A binder to this site on the ChsH2 C-terminal OB-fold domain-containing protein of Actinomycetota faces a chemically mixed surface. Small nonpolar residues lie among acidic and basic ones, and any polar group that is covered loses water and needs a new partner. The binder here is an antibody Fv. All structures and binding outcomes below come from computer prediction, and none has been measured.

Target sequence: MPDPRPQVDTSEGPLVVGVKCRSCRHPMATPRPVCAACGGQVEEAGFGPTGTVYASTVVRIAVGDRTPPYALAYVDLDDGPRILAHVAGAEVSAPAVESRVRLLAPRDGDVVVEVVA

Starting Fv: VH: QVQLQQSGPRLVRPSQTLSLTCAISGDSIPSSNSRDSWIRQSPSRGLEWLGRTGSILFPSNDYAVSVKSRITVNPDTSRNQFTLQLNSVTPEDTALYYCARSQFKRPGSTLNAFYYWGQGTLVTVSS VL: QSALTQPASVSGSPGQSITISCTGTSSDIDRYDNYNWYQQHPDKAPKVLLYENKRRPSGVSSRFSGSKSGNTASLTISGLQAEDQADYHCSSLADGNQIVFGGGTKLTVL

Numbering is sequential along each chain. Antibody residues are marked heavy-chain or light-chain, and unmarked residues are the target's. Each mutant is built on and compared with the template, the best design so far.

The likely effect of heavy-chain Q103Y and F104T is that predicted binding gets much weaker. In the template, heavy-chain Phe104 rests against Leu15, Val17, Ala45 and Gly46, while heavy-chain Gln103 only grazes Glu12. The mutant cannot be placed reliably on the target. Threonine probably covers the nonpolar patch poorly, though the tyrosine may share the blame.

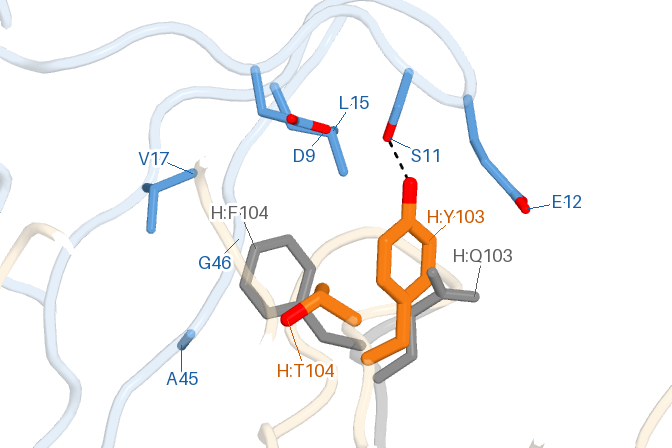
Heavy-chain F104T and Q103Y, with old side chains gray, new ones orange, and target residues including Glu12, Leu15 and Val17 blue. These views use one predicted model apiece and draw its polar contacts as dashes; the discussion ignores those that don't recur across predictions.

Applied to the template, heavy-chain F58H with light-chain Y32W is predicted to disfavor binding strongly. Heavy-chain Phe58 lies against Val19, Pro31 and Glu44, and light-chain Tyr32 against Arg22. No dependable complex emerges for the mutant, and either histidine's polarity or tryptophan's bulk could be responsible.

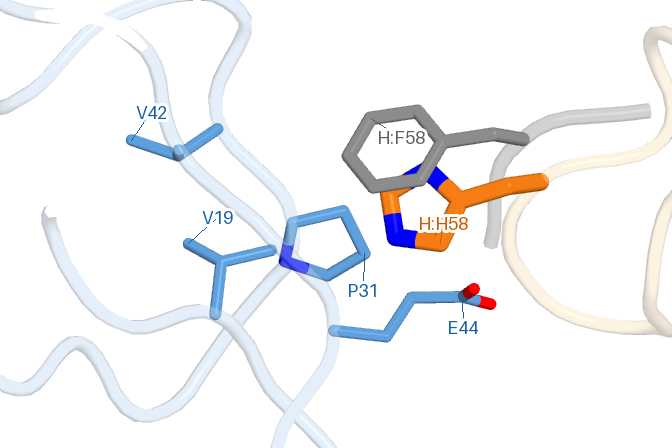
Heavy-chain F58H with Val19, Pro31, Val42 and Glu44.

The mutant carrying heavy-chain Q103H and light-chain D95Q looks, as modelled, like a worse binder than the template. Before and after, the heavy-chain residue only brushes Glu12, and the light-chain residue Arg22 and Gln41. These contacts do not explain the loss.

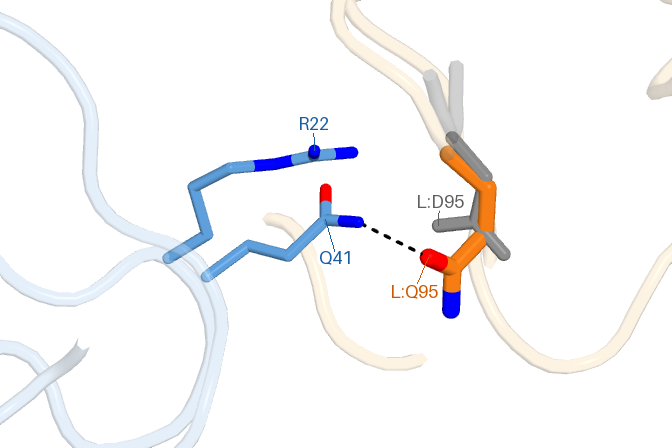
Light-chain D95Q with Arg22 and Gln41.

For this binder, heavy-chain F104P is expected to hinder binding severely. The ring that covers Leu15, Val17, Ala45 and Gly46 is gone, and the binding geometry becomes uncertain. This single change shows that the position matters in its own right. Proline offers less nonpolar surface and may also distort the backbone of CDR-H3.

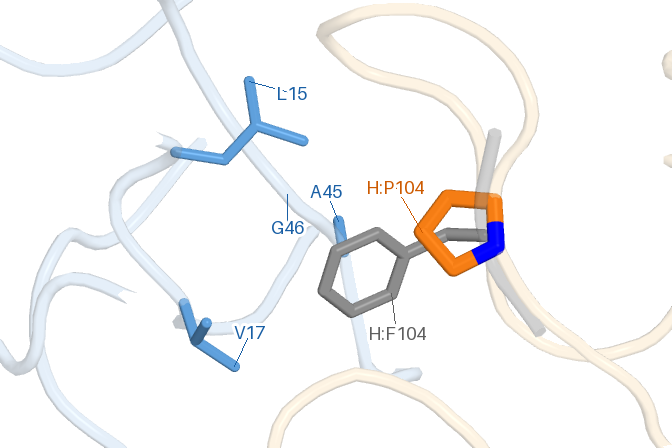
Heavy-chain F104P with Leu15, Val17, Ala45 and Gly46.

The likely effect of light-chain D33S is that computed binding stays about the same. The aspartate has no steady partner, whereas the serine hydrogen-bonds to Arg22, and other light-chain residues gain contact with Ser23, Gln41 and Glu43. An exposed hydrogen bond may do little more than replace one to water. The starting design remains the template.

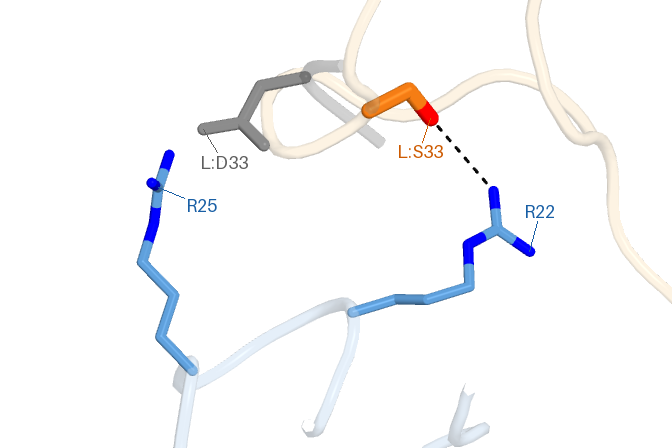
Light-chain D33S with Arg22 and Arg25.

Applied to the template, heavy-chain N33G and I56F favor predicted binding. Heavy-chain Asn33 touches Asp9 and hydrogen-bonds to Ser11; the glycine instead bonds to Asp9 through its backbone. In CDR-H2, the phenylalanine settles against Gln7, which the isoleucine scarcely reaches. Heavy-chain Gln103 also gains a hydrogen bond to Ser11, and heavy-chain Ser109 a backbone bond to Gly46. Together, the flexible backbone and broader side chain may fit this target loop better. This mutant becomes the template.

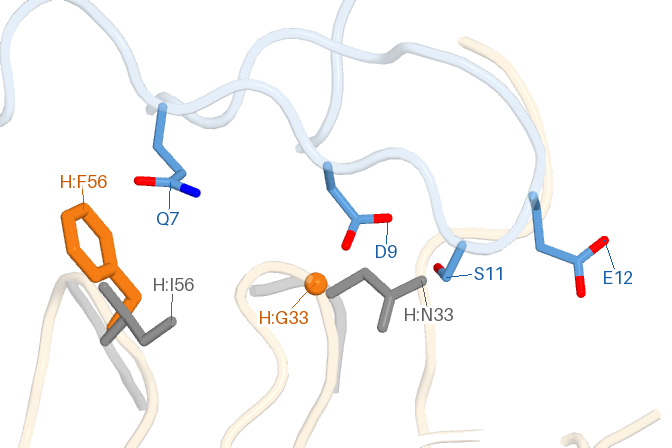
Heavy-chain N33G and I56F with Gln7, Asp9, Ser11 and Glu12.

The mutant combining heavy-chain S55R and F104W with light-chain N34D is predicted to be a far worse binder. Tryptophan still covers the nonpolar patch, and the light-chain residue stays peripheral. However, the arginine merely leans on Glu44 where serine made a hydrogen bond, and heavy-chain Arg35 loses its salt bridge to the same glutamate. Bonds to Asp9 and Ser11 also disappear. These polar losses plausibly contribute, but no one change can be singled out.

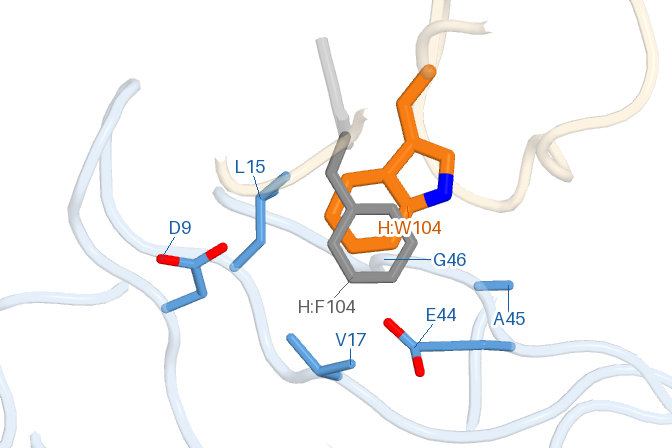
Heavy-chain F104W with Leu15, Val17, Glu44 and Ala45.

For this binder, heavy-chain T110L hinders modelled binding. Threonine sits against Glu43, while leucine only skims Glu43, Glu44 and Ala45. Hydrogen bonds are lost from heavy-chain Asn112 to Glu43, heavy-chain Gln103 to Ser11, and light-chain Leu93 to Arg22. A larger side chain seems to fit poorly beside this acidic stretch.

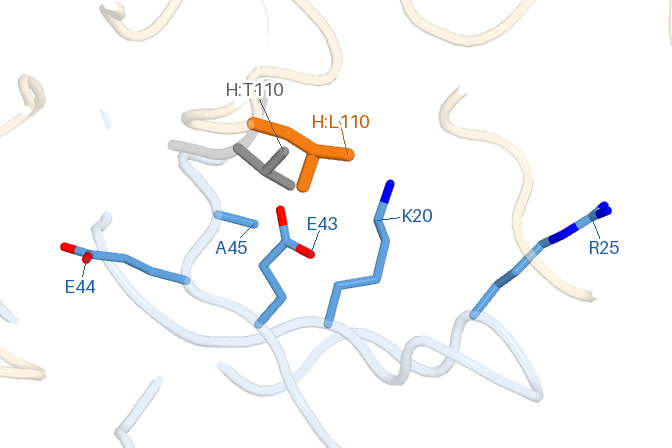
Heavy-chain T110L with Glu43, Glu44 and Ala45.

The expected effect of heavy-chain S32G and L57F is weaker binding. Heavy-chain Ser32 touches Gln7 and hydrogen-bonds to Asp9, and glycine keeps neither interaction. Phenylalanine retains leucine's contacts with Val17, Gly18 and Pro31 and adds Gln7, while heavy-chain Lys105 loses its contact with Glu12. The added ring contact may be too little to offset a looser hold on the target loop.

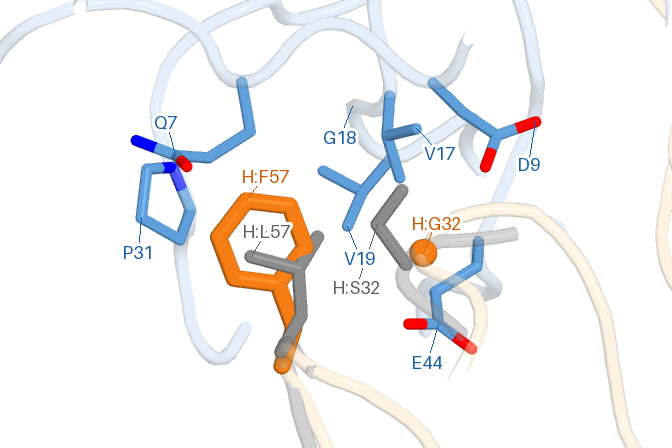
Heavy-chain L57F and S32G with Gln7, Asp9, Val17 and Pro31.

Applied to the template, light-chain E52Y is computed to be roughly binding-neutral. A salt bridge to Lys20 becomes a hydrogen bond. Heavy-chain Arg106 gains contact with Gly13 and Pro49, but heavy-chain Gly108 loses its backbone bonds to Lys20 and Gly46. Gains and losses apparently cancel, and the change is not kept.

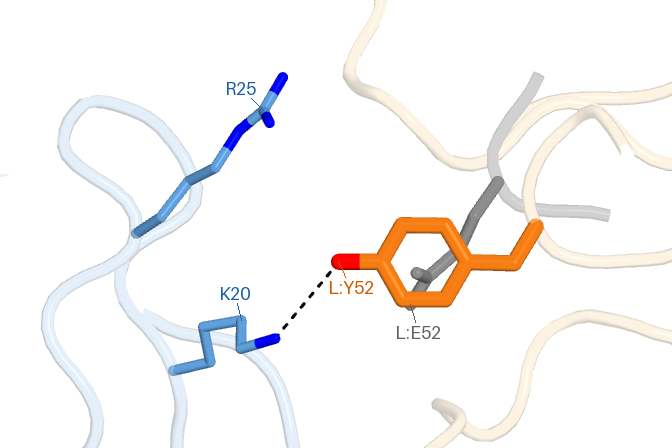
Light-chain E52Y with Lys20 and Arg25.

The heavy-chain S32I, P107N and L111D mutant looks, in prediction, like a better binder than the template. Isoleucine trades serine's contacts with Gln7 and Asp9 for nonpolar contact with Val17. Where proline simply touches Gly48, asparagine forms a main-chain hydrogen bond with it, perhaps because it has the backbone NH that proline lacks.

Aspartate, however, replaces leucine's contact with Glu44 by a negative charge near Glu43 and Glu44, and the salt bridge from heavy-chain Arg35 is lost. An improved combination can conceal a costly member, and the aspartate may be one. All three changes pass into the template.

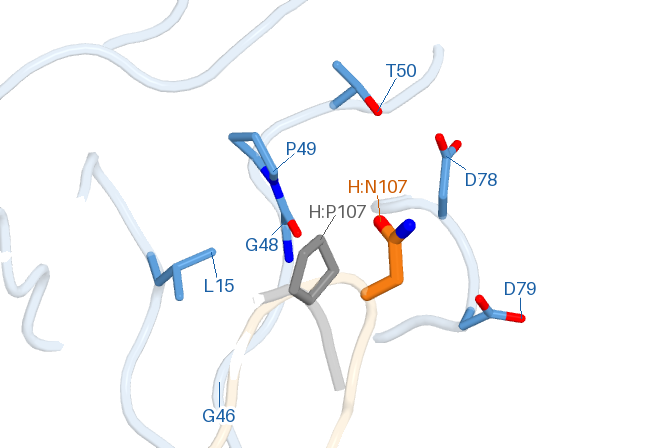
Heavy-chain P107N with Gly46, Gly48, Pro49 and Thr50.

For this binder, heavy-chain F104I and T110H with light-chain R31T are predicted to hinder binding. Isoleucine keeps Val17 and Ala45 but gives up the ring's contacts with Leu15, Glu44 and Gly46. Histidine hydrogen-bonds to Glu44 in place of threonine's contacts with Lys20 and Glu43, and the light-chain change removes only glancing contacts. Reduced coverage of the patch and loss of the backbone bond to Gly48 probably outweigh the gains.

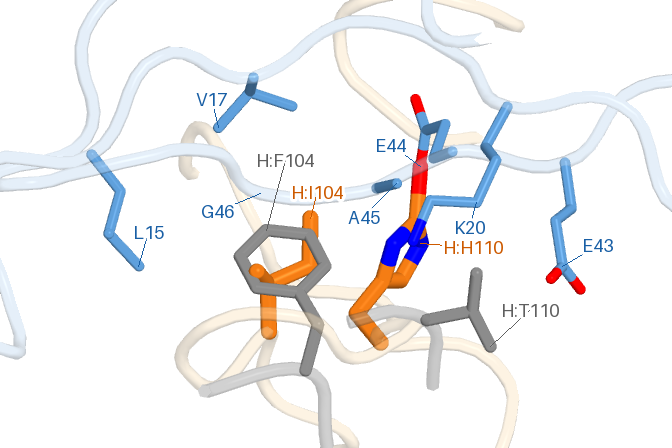
Heavy-chain F104I and T110H with Val17, Glu43, Glu44 and Ala45.

The likely effect of heavy-chain F56R, Q103V and S109Y is that modelled binding gets much weaker. Heavy-chain position 56 is marginal here with either residue. Valine cannot reproduce glutamine's hydrogen bond to Glu12, and tyrosine loses serine's backbone bond to Gly46. Neighboring backbone bonds to Gly48 and Lys20 vanish too, suggesting that CDR-H3 is dislodged.

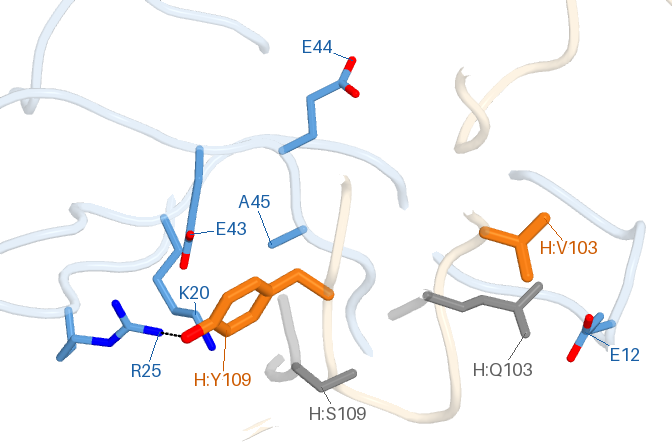
Heavy-chain S109Y and Q103V with Glu12, Lys20, Glu43 and Ala45.

Applied to the template, heavy-chain Q103R with F104L leaves predicted binding about level. Where glutamine hydrogen-bonds to Glu12, arginine forms salt bridges with Asp9 and Glu12 and a hydrogen bond with Ser11. Leucine holds Val17, Glu44 and Ala45 but misses Leu15 and Gly46. Charge pairing may compensate for the smaller nonpolar side chain, although neither is tested alone. The template stands.

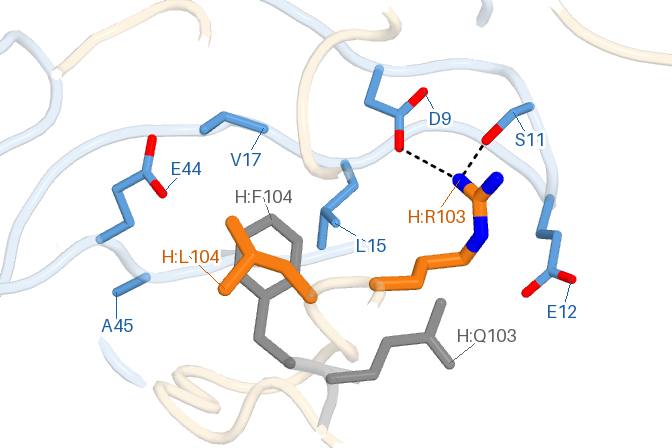
Heavy-chain F104L and Q103R with Asp9, Glu12, Val17 and Ala45.

The light-chain A94G mutant looks, by computation, like a better binder than the template. Alanine hardly meets Arg22, whereas glycine hydrogen-bonds to it through the backbone, as neighboring light-chain Leu93 now does too. Heavy-chain Leu57 also regains contact with Val17. Removing the methyl group probably lets CDR-L3 turn its carbonyls toward the arginine. The change is kept.

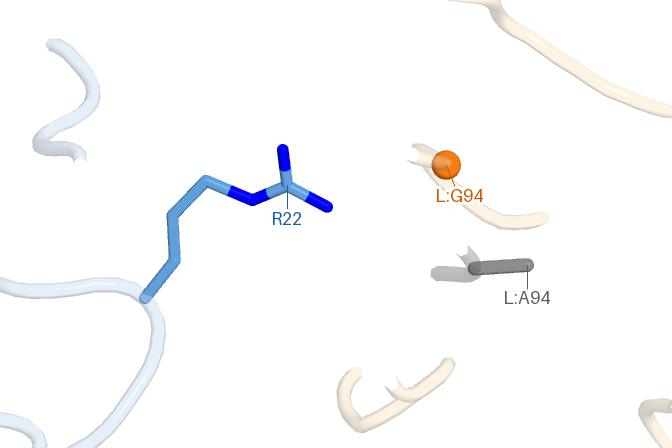
Light-chain A94G with Arg22.

The best design overall carries heavy-chain S32I, N33G, I56F, P107N and L111D with light-chain A94G. It is predicted to bind far better than the starting Fv, and its interface is modelled with confidence.

Final Fv: VH: QVQLQQSGPRLVRPSQTLSLTCAISGDSIPSIGSRDSWIRQSPSRGLEWLGRTGSFLFPSNDYAVSVKSRITVNPDTSRNQFTLQLNSVTPEDTALYYCARSQFKRNGSTDNAFYYWGQGTLVTVSS VL: QSALTQPASVSGSPGQSITISCTGTSSDIDRYDNYNWYQQHPDKAPKVLLYENKRRPSGVSSRFSGSKSGNTASLTISGLQAEDQADYHCSSLGDGNQIVFGGGTKLTVL

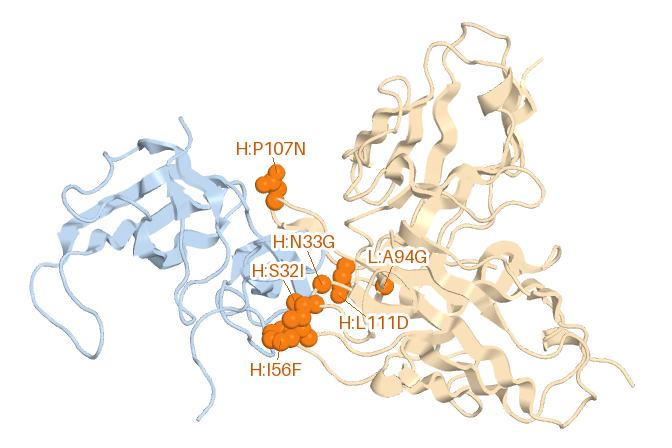
The final complex, with the target pale blue, the binder pale orange, and side chains that differ from the start as orange spheres.

The predictions favor a nonpolar center surrounded by polar contacts. Heavy-chain Phe104 covers Leu15, Val17, Ala45 and Gly46, while heavy-chain Leu57 and Phe58 extend that cover to Val19, Pro31 and Val42. Heavy-chain residues 107 to 109 hydrogen-bond through their backbone to Lys20, Gly46 and Gly48, a role suited by asparagine, glycine and serine, and light-chain Gly94 does likewise with Arg22. Compact threonine is preferred at heavy-chain 110, beside Glu43. Along the target loop from Gln7 to Glu12, heavy-chain Ile32, Gly33 and Phe56 are favored, though only as parts of combinations. Heavy-chain Ser55, Gln103 and Asn112 supply hydrogen bonds to Glu44, Glu12 and Glu43, respectively.

The predictions argue against proline at heavy-chain 104, where no mutant lacking phenylalanine improves on its template, against leucine at heavy-chain 110, and against combinations that break the backbone bonds of CDR-H3 without compensation. New side-chain hydrogen bonds from light-chain positions 33 and 52 bring no clear gain in predicted binding.